Swapping side chains on a minibinder against a thioesterase domain

The target is a thioesterase domain-containing protein from Eubacteriales: MKALYERIRSSFDRQNFLALLGAELESVELGRVVISCRRREDLTQQQGFLHGGVVTSIADVTCGYTALTVIPERQEVLTVEFKINLLRPVTGRKIIAAGSVVKAGSSPVITEAEVTDADSGKPAAKMLATMIPAAKKEEPV

The starting binder has 65 residues: GEVVAEEPRDVIFDTKEDADEQLKLVEKGEGFYDKKYDVTPLAYNVTELPDGSYQVTVNVRFTEK

Co-folded model of the target and the binder:
Amino acid sequence: MKALYERIRSSFDRQNFLALLGAELESVELGRVVISCRRREDLTQQQGFLHGGVVTSIADVTCGYTALTVIPERQEVLTVEFKINLLRPVTGRKIIAAGSVVKAGSSPVITEAEVTDADSGKPAAKMLATMIPAAKKEEPV
Amino acid sequence: GEVVAEEPRDVIFDTKEDADEQLKLVEKGEGFYDKKYDVTPLAYNVTELPDGSYQVTVNVRFTEK
Repeated sequence: MKALYERIRSSFDRQNFLALLGAELESVELGRVVISCRRREDLTQQQGFLHGGVVTSIADVTCGYTALTVIPERQEVLTVEFKINLLRPVTGRKIIAAGSVVKAGSSPVITEAEVTDADSGKPAAKMLATMIPAAKKEEPV
Repeated sequence: GEVVAEEPRDVIFDTKEDADEQLKLVEKGEGFYDKKYDVTPLAYNVTELPDGSYQVTVNVRFTEK
């Protein structure tokens, strides 16, 4: 039987954008995924804070993989919408986004992510997201 | 390594079929991952809630690597 972690890891490793960001998969459980991203110079905004777009992207991906842990293996997931509140600038070495399931229905799956500055332990962002299951597509020829 | 924690995790599903399908992934005490700890899903329960949804509770053990 393919382990839940192997499903999430395989998908995570195939995302070029996550590799570009240097995102790391920290944990995988049923209904709970944690992803981190370091604050690098090339990911900062003009004041040296981690760019809000990076925080948002990590939160979205975290919600997506969290939803994927409660979706049948033959499916993928797509983001329909989200709301994010950016609560504090990120000055620490990395962010940690922890996702959890709010509602695991057939469609949609509602998830949330809490983003924390790992050095201060303080909240940096909160996202609420709506995800839908989608059939996996055949690779283009 | 040493056991450092055991914690319940709750997930709520609309239907028992959805809950049962996902629990097959937990059944053998595998499939969870943590970068810092060895994590083991232990016993689980499925409880029907008053609104007709189903709460899955998985007890998770964290062990030092």

The site spans the target's first helix, its E24 to R32 stretch, and patches around its V70 and A104. The binder covers these with its first strand, its helix and two loops. All structures and binding outcomes here are computed predictions, not measurements. Target residues are called out as such, and all others are the binder's. Each variant is made from the running best, initially the starting design.

1. F32 rests against target L4, E29 and L30, and D34 against target S27. With F32Y and D34L in this loop, is binding better or worse? Far worse, by prediction, and both swaps are dropped. The variant has no reliably modelled position on the target, so contacts cannot explain the loss.

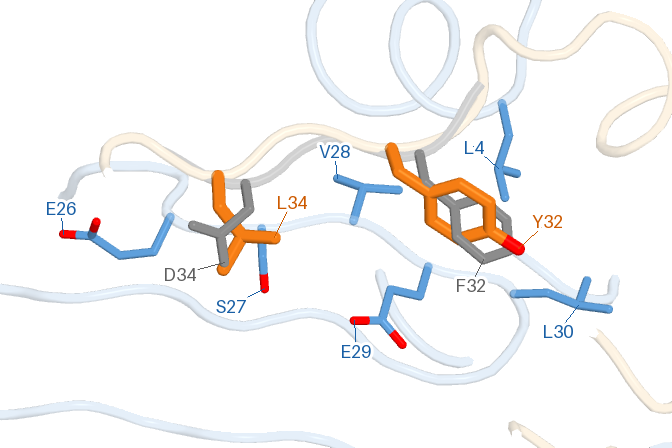
F32Y and D34L near target L4, S27, E29 and L30, with old side chains gray, new ones orange and target residues blue. Dashes in these pictures mark polar contacts in a single prediction; the description keeps to bonds found in a majority of the models.

2. F13, in the first strand, touches target V70 and A104, while the helix's Q22 also meets target V70. Where does a variant with F13I and Q22F stand? Far behind the running best in predicted binding. No trustworthy arrangement emerges, though shrinking one side chain and enlarging another may spoil their shared fit.

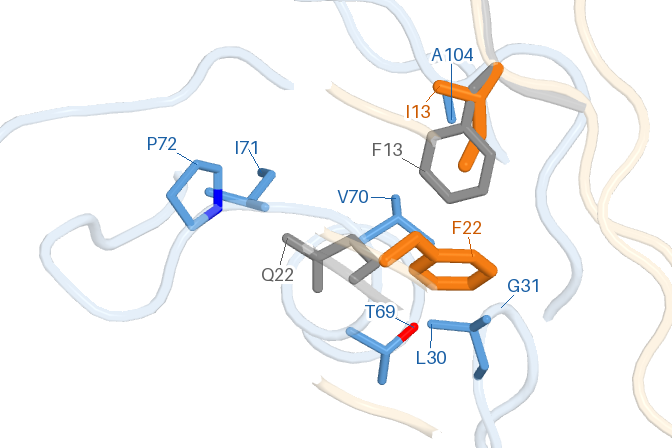
F13I and Q22F, overlaid on the earlier design's pose, near target L30, V70 and A104.

3. E21, in the helix, leans on target P72, and loop residue G31 shares a backbone hydrogen bond with target Y5. Do E21R and G31V improve or worsen binding? They improve it in the prediction, and this becomes the running best. R21 keeps the proline contact and hydrogen bonds to the backbone of target V70, while V31 meets target E29. E30 gains contact with target A3 and a backbone bond to target L4, though D14 loses its bond to target A104. Arginine can donate to a backbone carbonyl, and valine may steady the loop, so either could contribute.

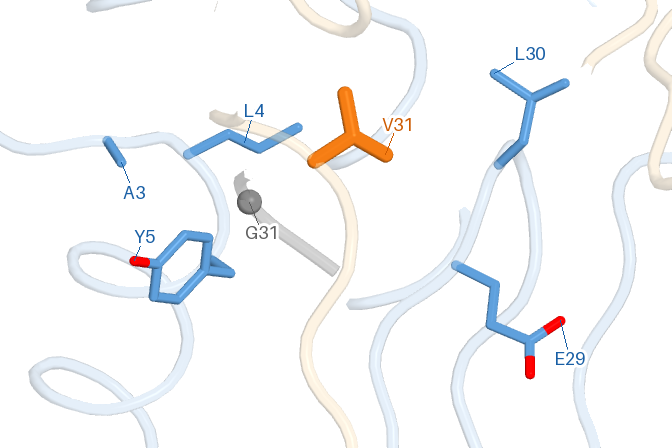
G31V among target A3, L4, Y5, E29 and L30.

4. E30 touches target A3 and bonds through its backbone to target L4 and Y5, while V56, in the third strand, touches target L30. Do E30N and V56I hurt binding? No, they are predicted to help, and both carry forward. Each keeps its contacts. V26 now reaches target L30 as F32 leaves it, and D14 regains its backbone bond. The larger isoleucine may fill out the hydrophobic cluster around that leucine, but its effect is not isolated.

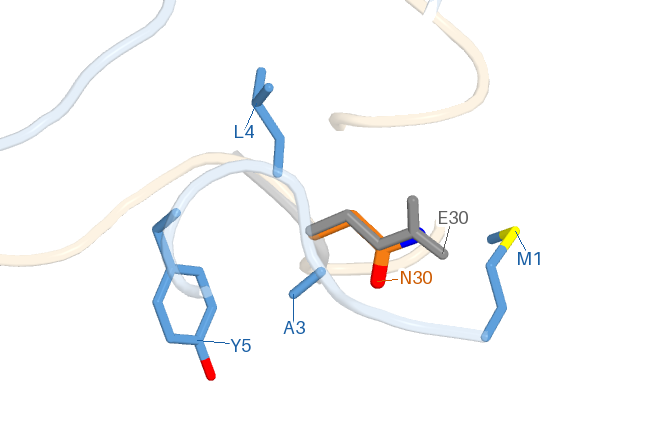
E30N beside target M1, A3, L4 and Y5.

5. R9, in the first strand, forms a salt bridge with target E29, and V31 now nestles against target L4, E29 and L30. Do R9K and V31P strengthen the hold? No, modelled binding gets much weaker. K9 keeps the bridge, but P31 touches only target L4, and N30 loses its backbone bonds to target L4 and Y5. Proline's constrained backbone plausibly distorts the loop.

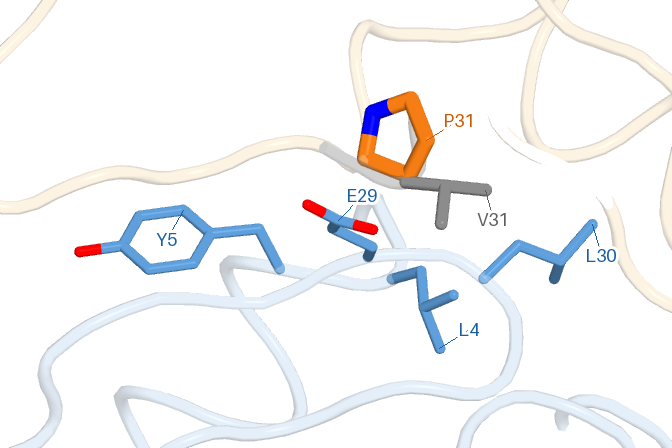
V31P near target L4, Y5, E29 and L30.

6. F13 lies against target V70 and A104, and the adjoining loop's D14 forms a salt bridge with target K103. What happens with F13W and D14W? Predicted binding falls sharply. W13 keeps the same partners, and W14 adds a hydrogen bond to the backbone of target P108 but cannot pair charges. R21 also loses its hold on target V70 and P72, suggesting that the bulky rings shift the binder.

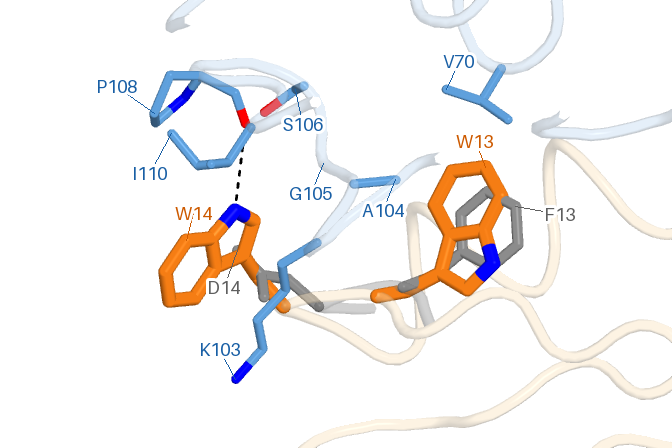
F13W and D14W around target V70, K103, A104 and P108.

7. R21 bonds to the backbone of target V70, and F32 touches target E29. How does a variant with R21L and F32W compare with the running best? Its computed binding is much worse. W32 adds contact with target L30, while L21 still touches target P72 but lacks the hydrogen bond. Losing that polar anchor may outweigh any extra hydrophobic contact.

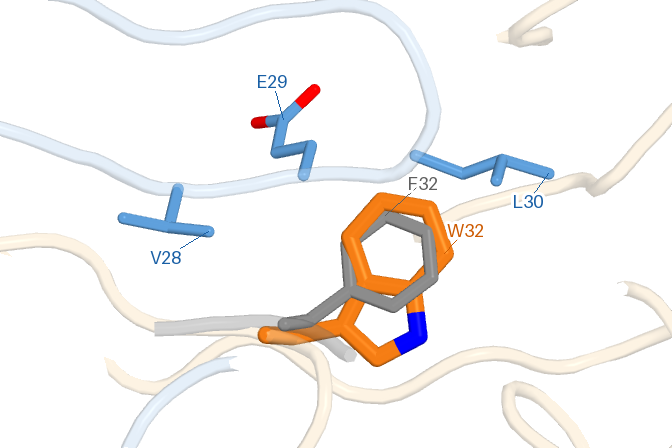
F32W beside target V28, E29 and L30.

8. Q22 fits against target L30 and V70 and bonds to the backbone of target T69, while D34 touches target S27. Where do Q22W and D34K leave the design? Far behind the running best in the prediction, with no dependable placement. Tryptophan may be too large for glutamine's niche, though the charge reversal at 34 could also matter.

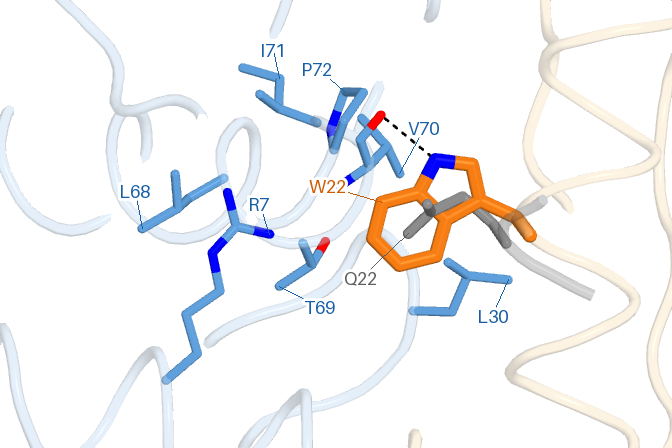
Q22W among target L30, T69, V70 and I71.

9. R21 holds target V70 and P72, and F32 lies along target E29. Do R21F and F32L improve or worsen binding? They worsen predicted binding greatly. The complex is too uncertain to read contacts from, but phenylalanine cannot supply arginine's side-chain hydrogen bond, which may contribute.

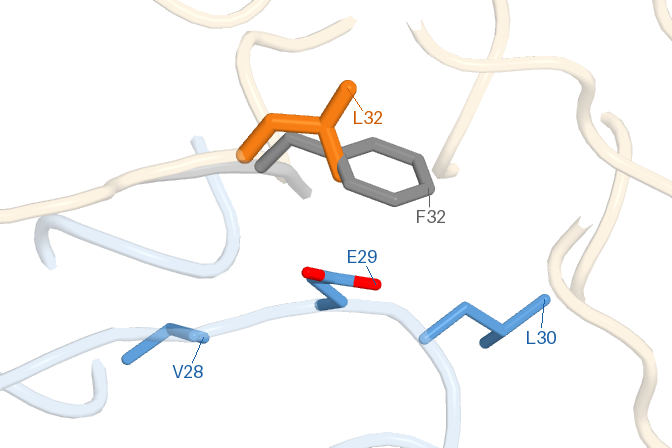
F32L next to target V28, E29 and L30.

10. In the first strand, V11 touches target L30 and V101, and I12 pairs its backbone with target A104. Do V11M and I12K hurt binding? Yes, expected binding suffers badly. M11 additionally reaches target G31 and V70, but K12 loses the backbone bond and only grazes target A104. The longer methionine may push the strand out of position.

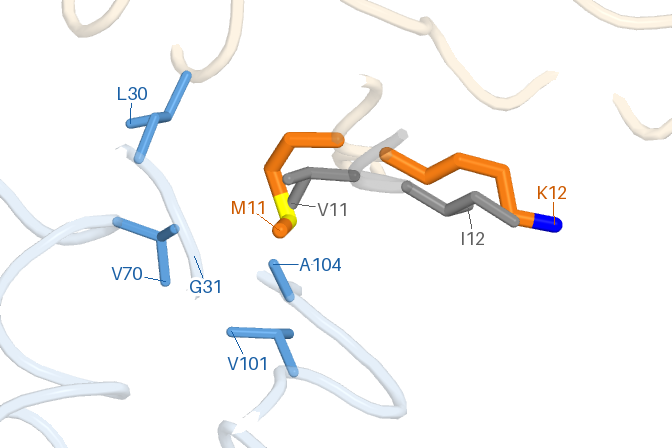
V11M and I12K near target L30, V70, V101 and A104.

11. R21 engages target V70 and P72, while F32 meets target E29. Do R21E, which restores the starting residue, and F32Y strengthen the hold? No, it is predicted to be far weaker. Y32 keeps its predecessor's contact, but E21 touches only target P72, and N30 loses its backbone bond to target L4. As with leucine, the missing hydrogen bond donor at 21 is a likely factor.

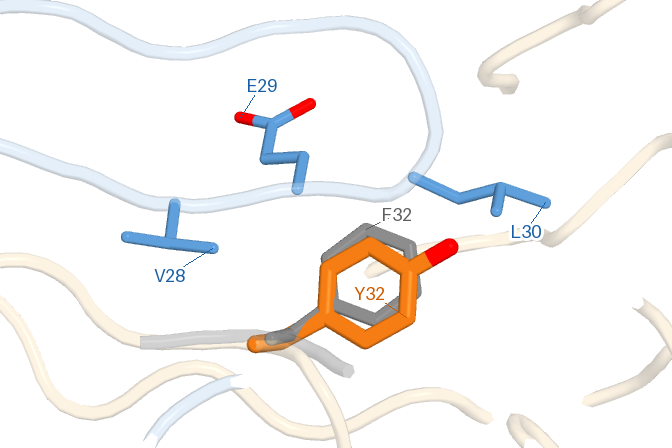
F32Y alongside target V28, E29 and L30.

12. The helix's V26 touches target L30, and loop residue G29 just brushes target Y5. What happens with V26A and G29M? Computed binding becomes much weaker. M29 reaches target M1, but A26 makes no lasting contact and R21 loses its hydrogen bond. Alanine may leave a gap in the hydrophobic cluster, or the loop may need glycine's flexibility.

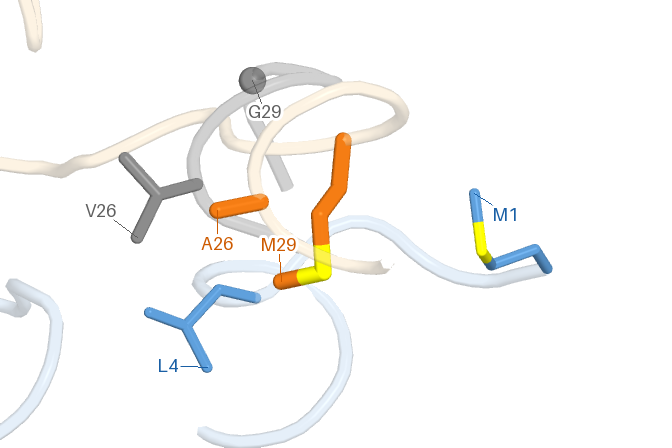
V26A and G29M near target M1 and L4, with the old binder overlaid on the new pose.

13. In the helix, D18 skims target G105 and S106, and K28 has no regular partner on the target. Is binding better or worse with D18H and K28M? The prediction is far worse. M28 stays unengaged, while H18 bonds to the backbone of target V70 and A104. D14's salt bridge and R21's hydrogen bond disappear, so histidine may be displacing more useful interactions.

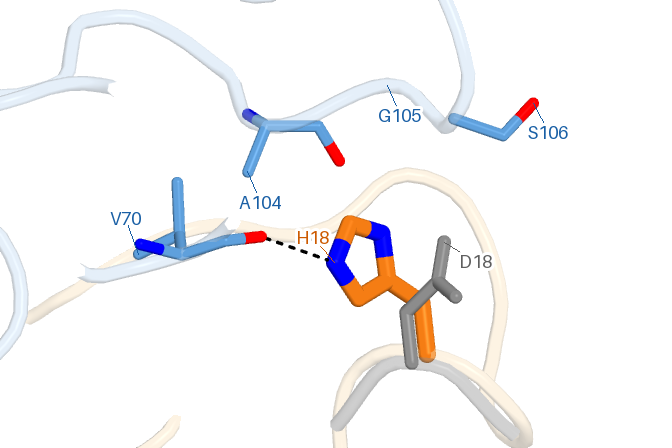
D18H near target V70, A104, G105 and S106.

14. D14 pairs its charge with target K103, and loop residue K35 with target E24 and E26. Where does a variant with D14E and K35H stand? Behind the running best in modelled binding. E14 still touches target K103, and H35 hydrogen bonds to target E26, but their salt bridges are gone. Both reach and charge probably matter here.

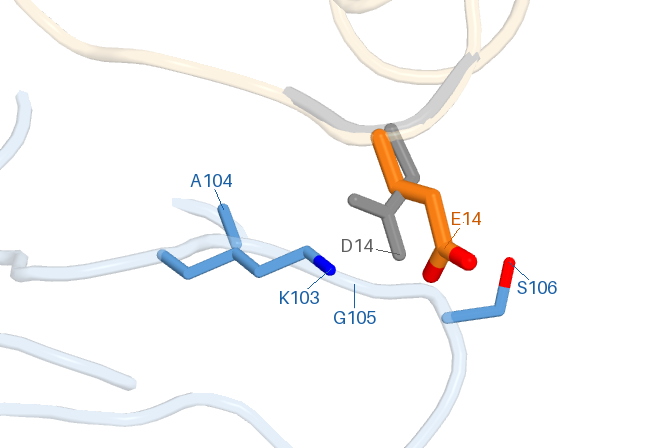
D14E beside target K103, A104, G105 and S106.

15. N30 touches target A3 and bonds to the backbone of target L4 and Y5, while F32 rests on target E29. Do N30E and F32Y hurt binding? No, they help predicted binding, and this becomes the running best. The contacts are unchanged and do not explain the gain. Tyrosine is evidently acceptable here, which suggests that its earlier losses owe more to the accompanying swaps or sequence context.

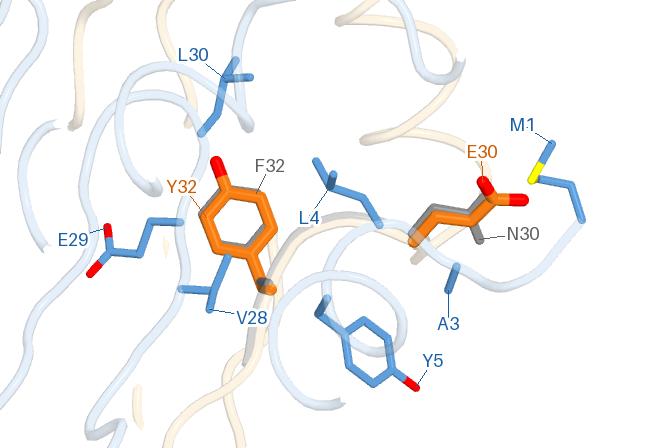
N30E and F32Y near target A3, L4, Y5 and E29.

16. R9 bridges to target E29 close to the positively charged target R32, and D18 lightly touches target A104 to S106. Do R9K and D18F strengthen the hold? No, predicted binding weakens. K9 keeps the bridge without the nearby like charge, and F18 settles against target G105 and S106. These seemingly favorable contacts leave the loss unexplained.

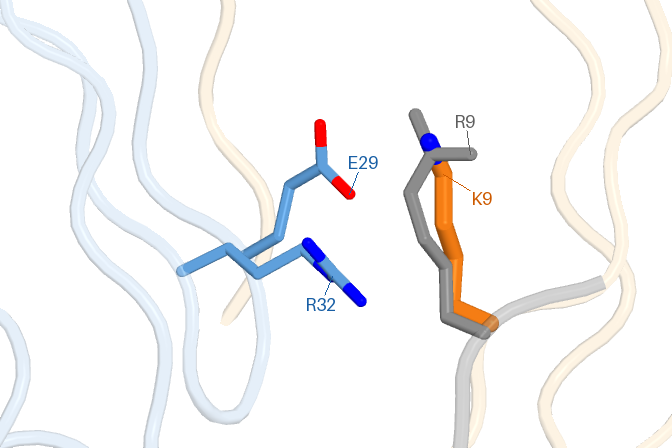
R9K with target E29 and R32.

17. R9 pairs with target E29, and the helix's L25 only grazes target L4. What happens with R9K and L25R? Expected binding drops steeply. K9 again keeps its bridge. R25 touches target L4 and E73 and bonds to the backbone of target I71, but sits near target R7. That repulsion, along with D14's lost backbone bond to target A104, may outweigh the additions.

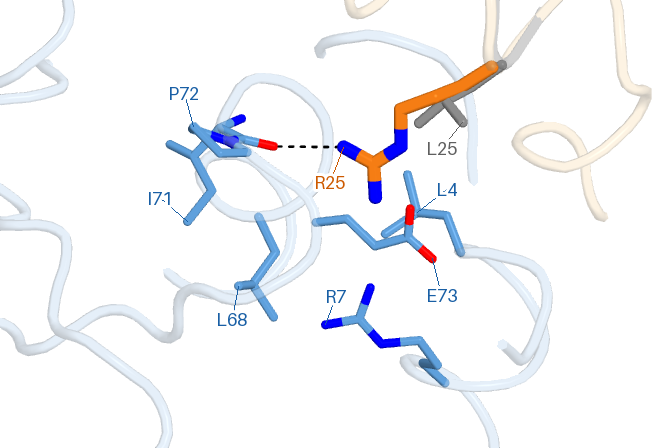
L25R among target L4, R7, I71 and E73.

The best design overall is variant 15, with predicted binding far better than the start and a confidently modelled interface. It carries E21R, G31V, F32Y and V56I, with position 30 back at glutamate: GEVVAEEPRDVIFDTKEDADRQLKLVEKGEVYYDKKYDVTPLAYNVTELPDGSYQITVNVRFTEK

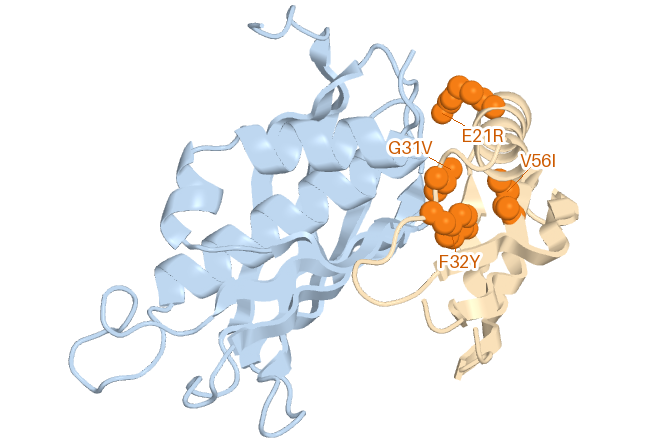
The whole final complex, with the target pale blue, the binder pale orange and side chains that differ from the start as orange spheres.

What does this target want from a binder? The predictions favor compact hydrophobic side chains around target L30, supplied by V11, V26, V31 and I56, with F13 against target V70 and A104. They favor hydrogen bond donors at 21 and 22, where arginine and glutamine reach the backbone of target V70 and T69. Complementary charges surround these: R9 for target E29, D14 for target K103, and K35 for target E24 and E26. The loop does best when E30 can pair its backbone with target L4 and Y5, Y32 can lay an aromatic ring on target E29, and Y33 can rest on target Y5 while bonding to the backbone of target V28.

The predictions disfavor proline at 31, aromatic bulk at 22, paired tryptophans at 13 and 14, replacing the arginine at 21, and positive charge near target R7. Because the swaps come in pairs, each preference for a single position is an inference. Across these variants, added contacts tend not to pay when existing backbone bonds or salt bridges are lost.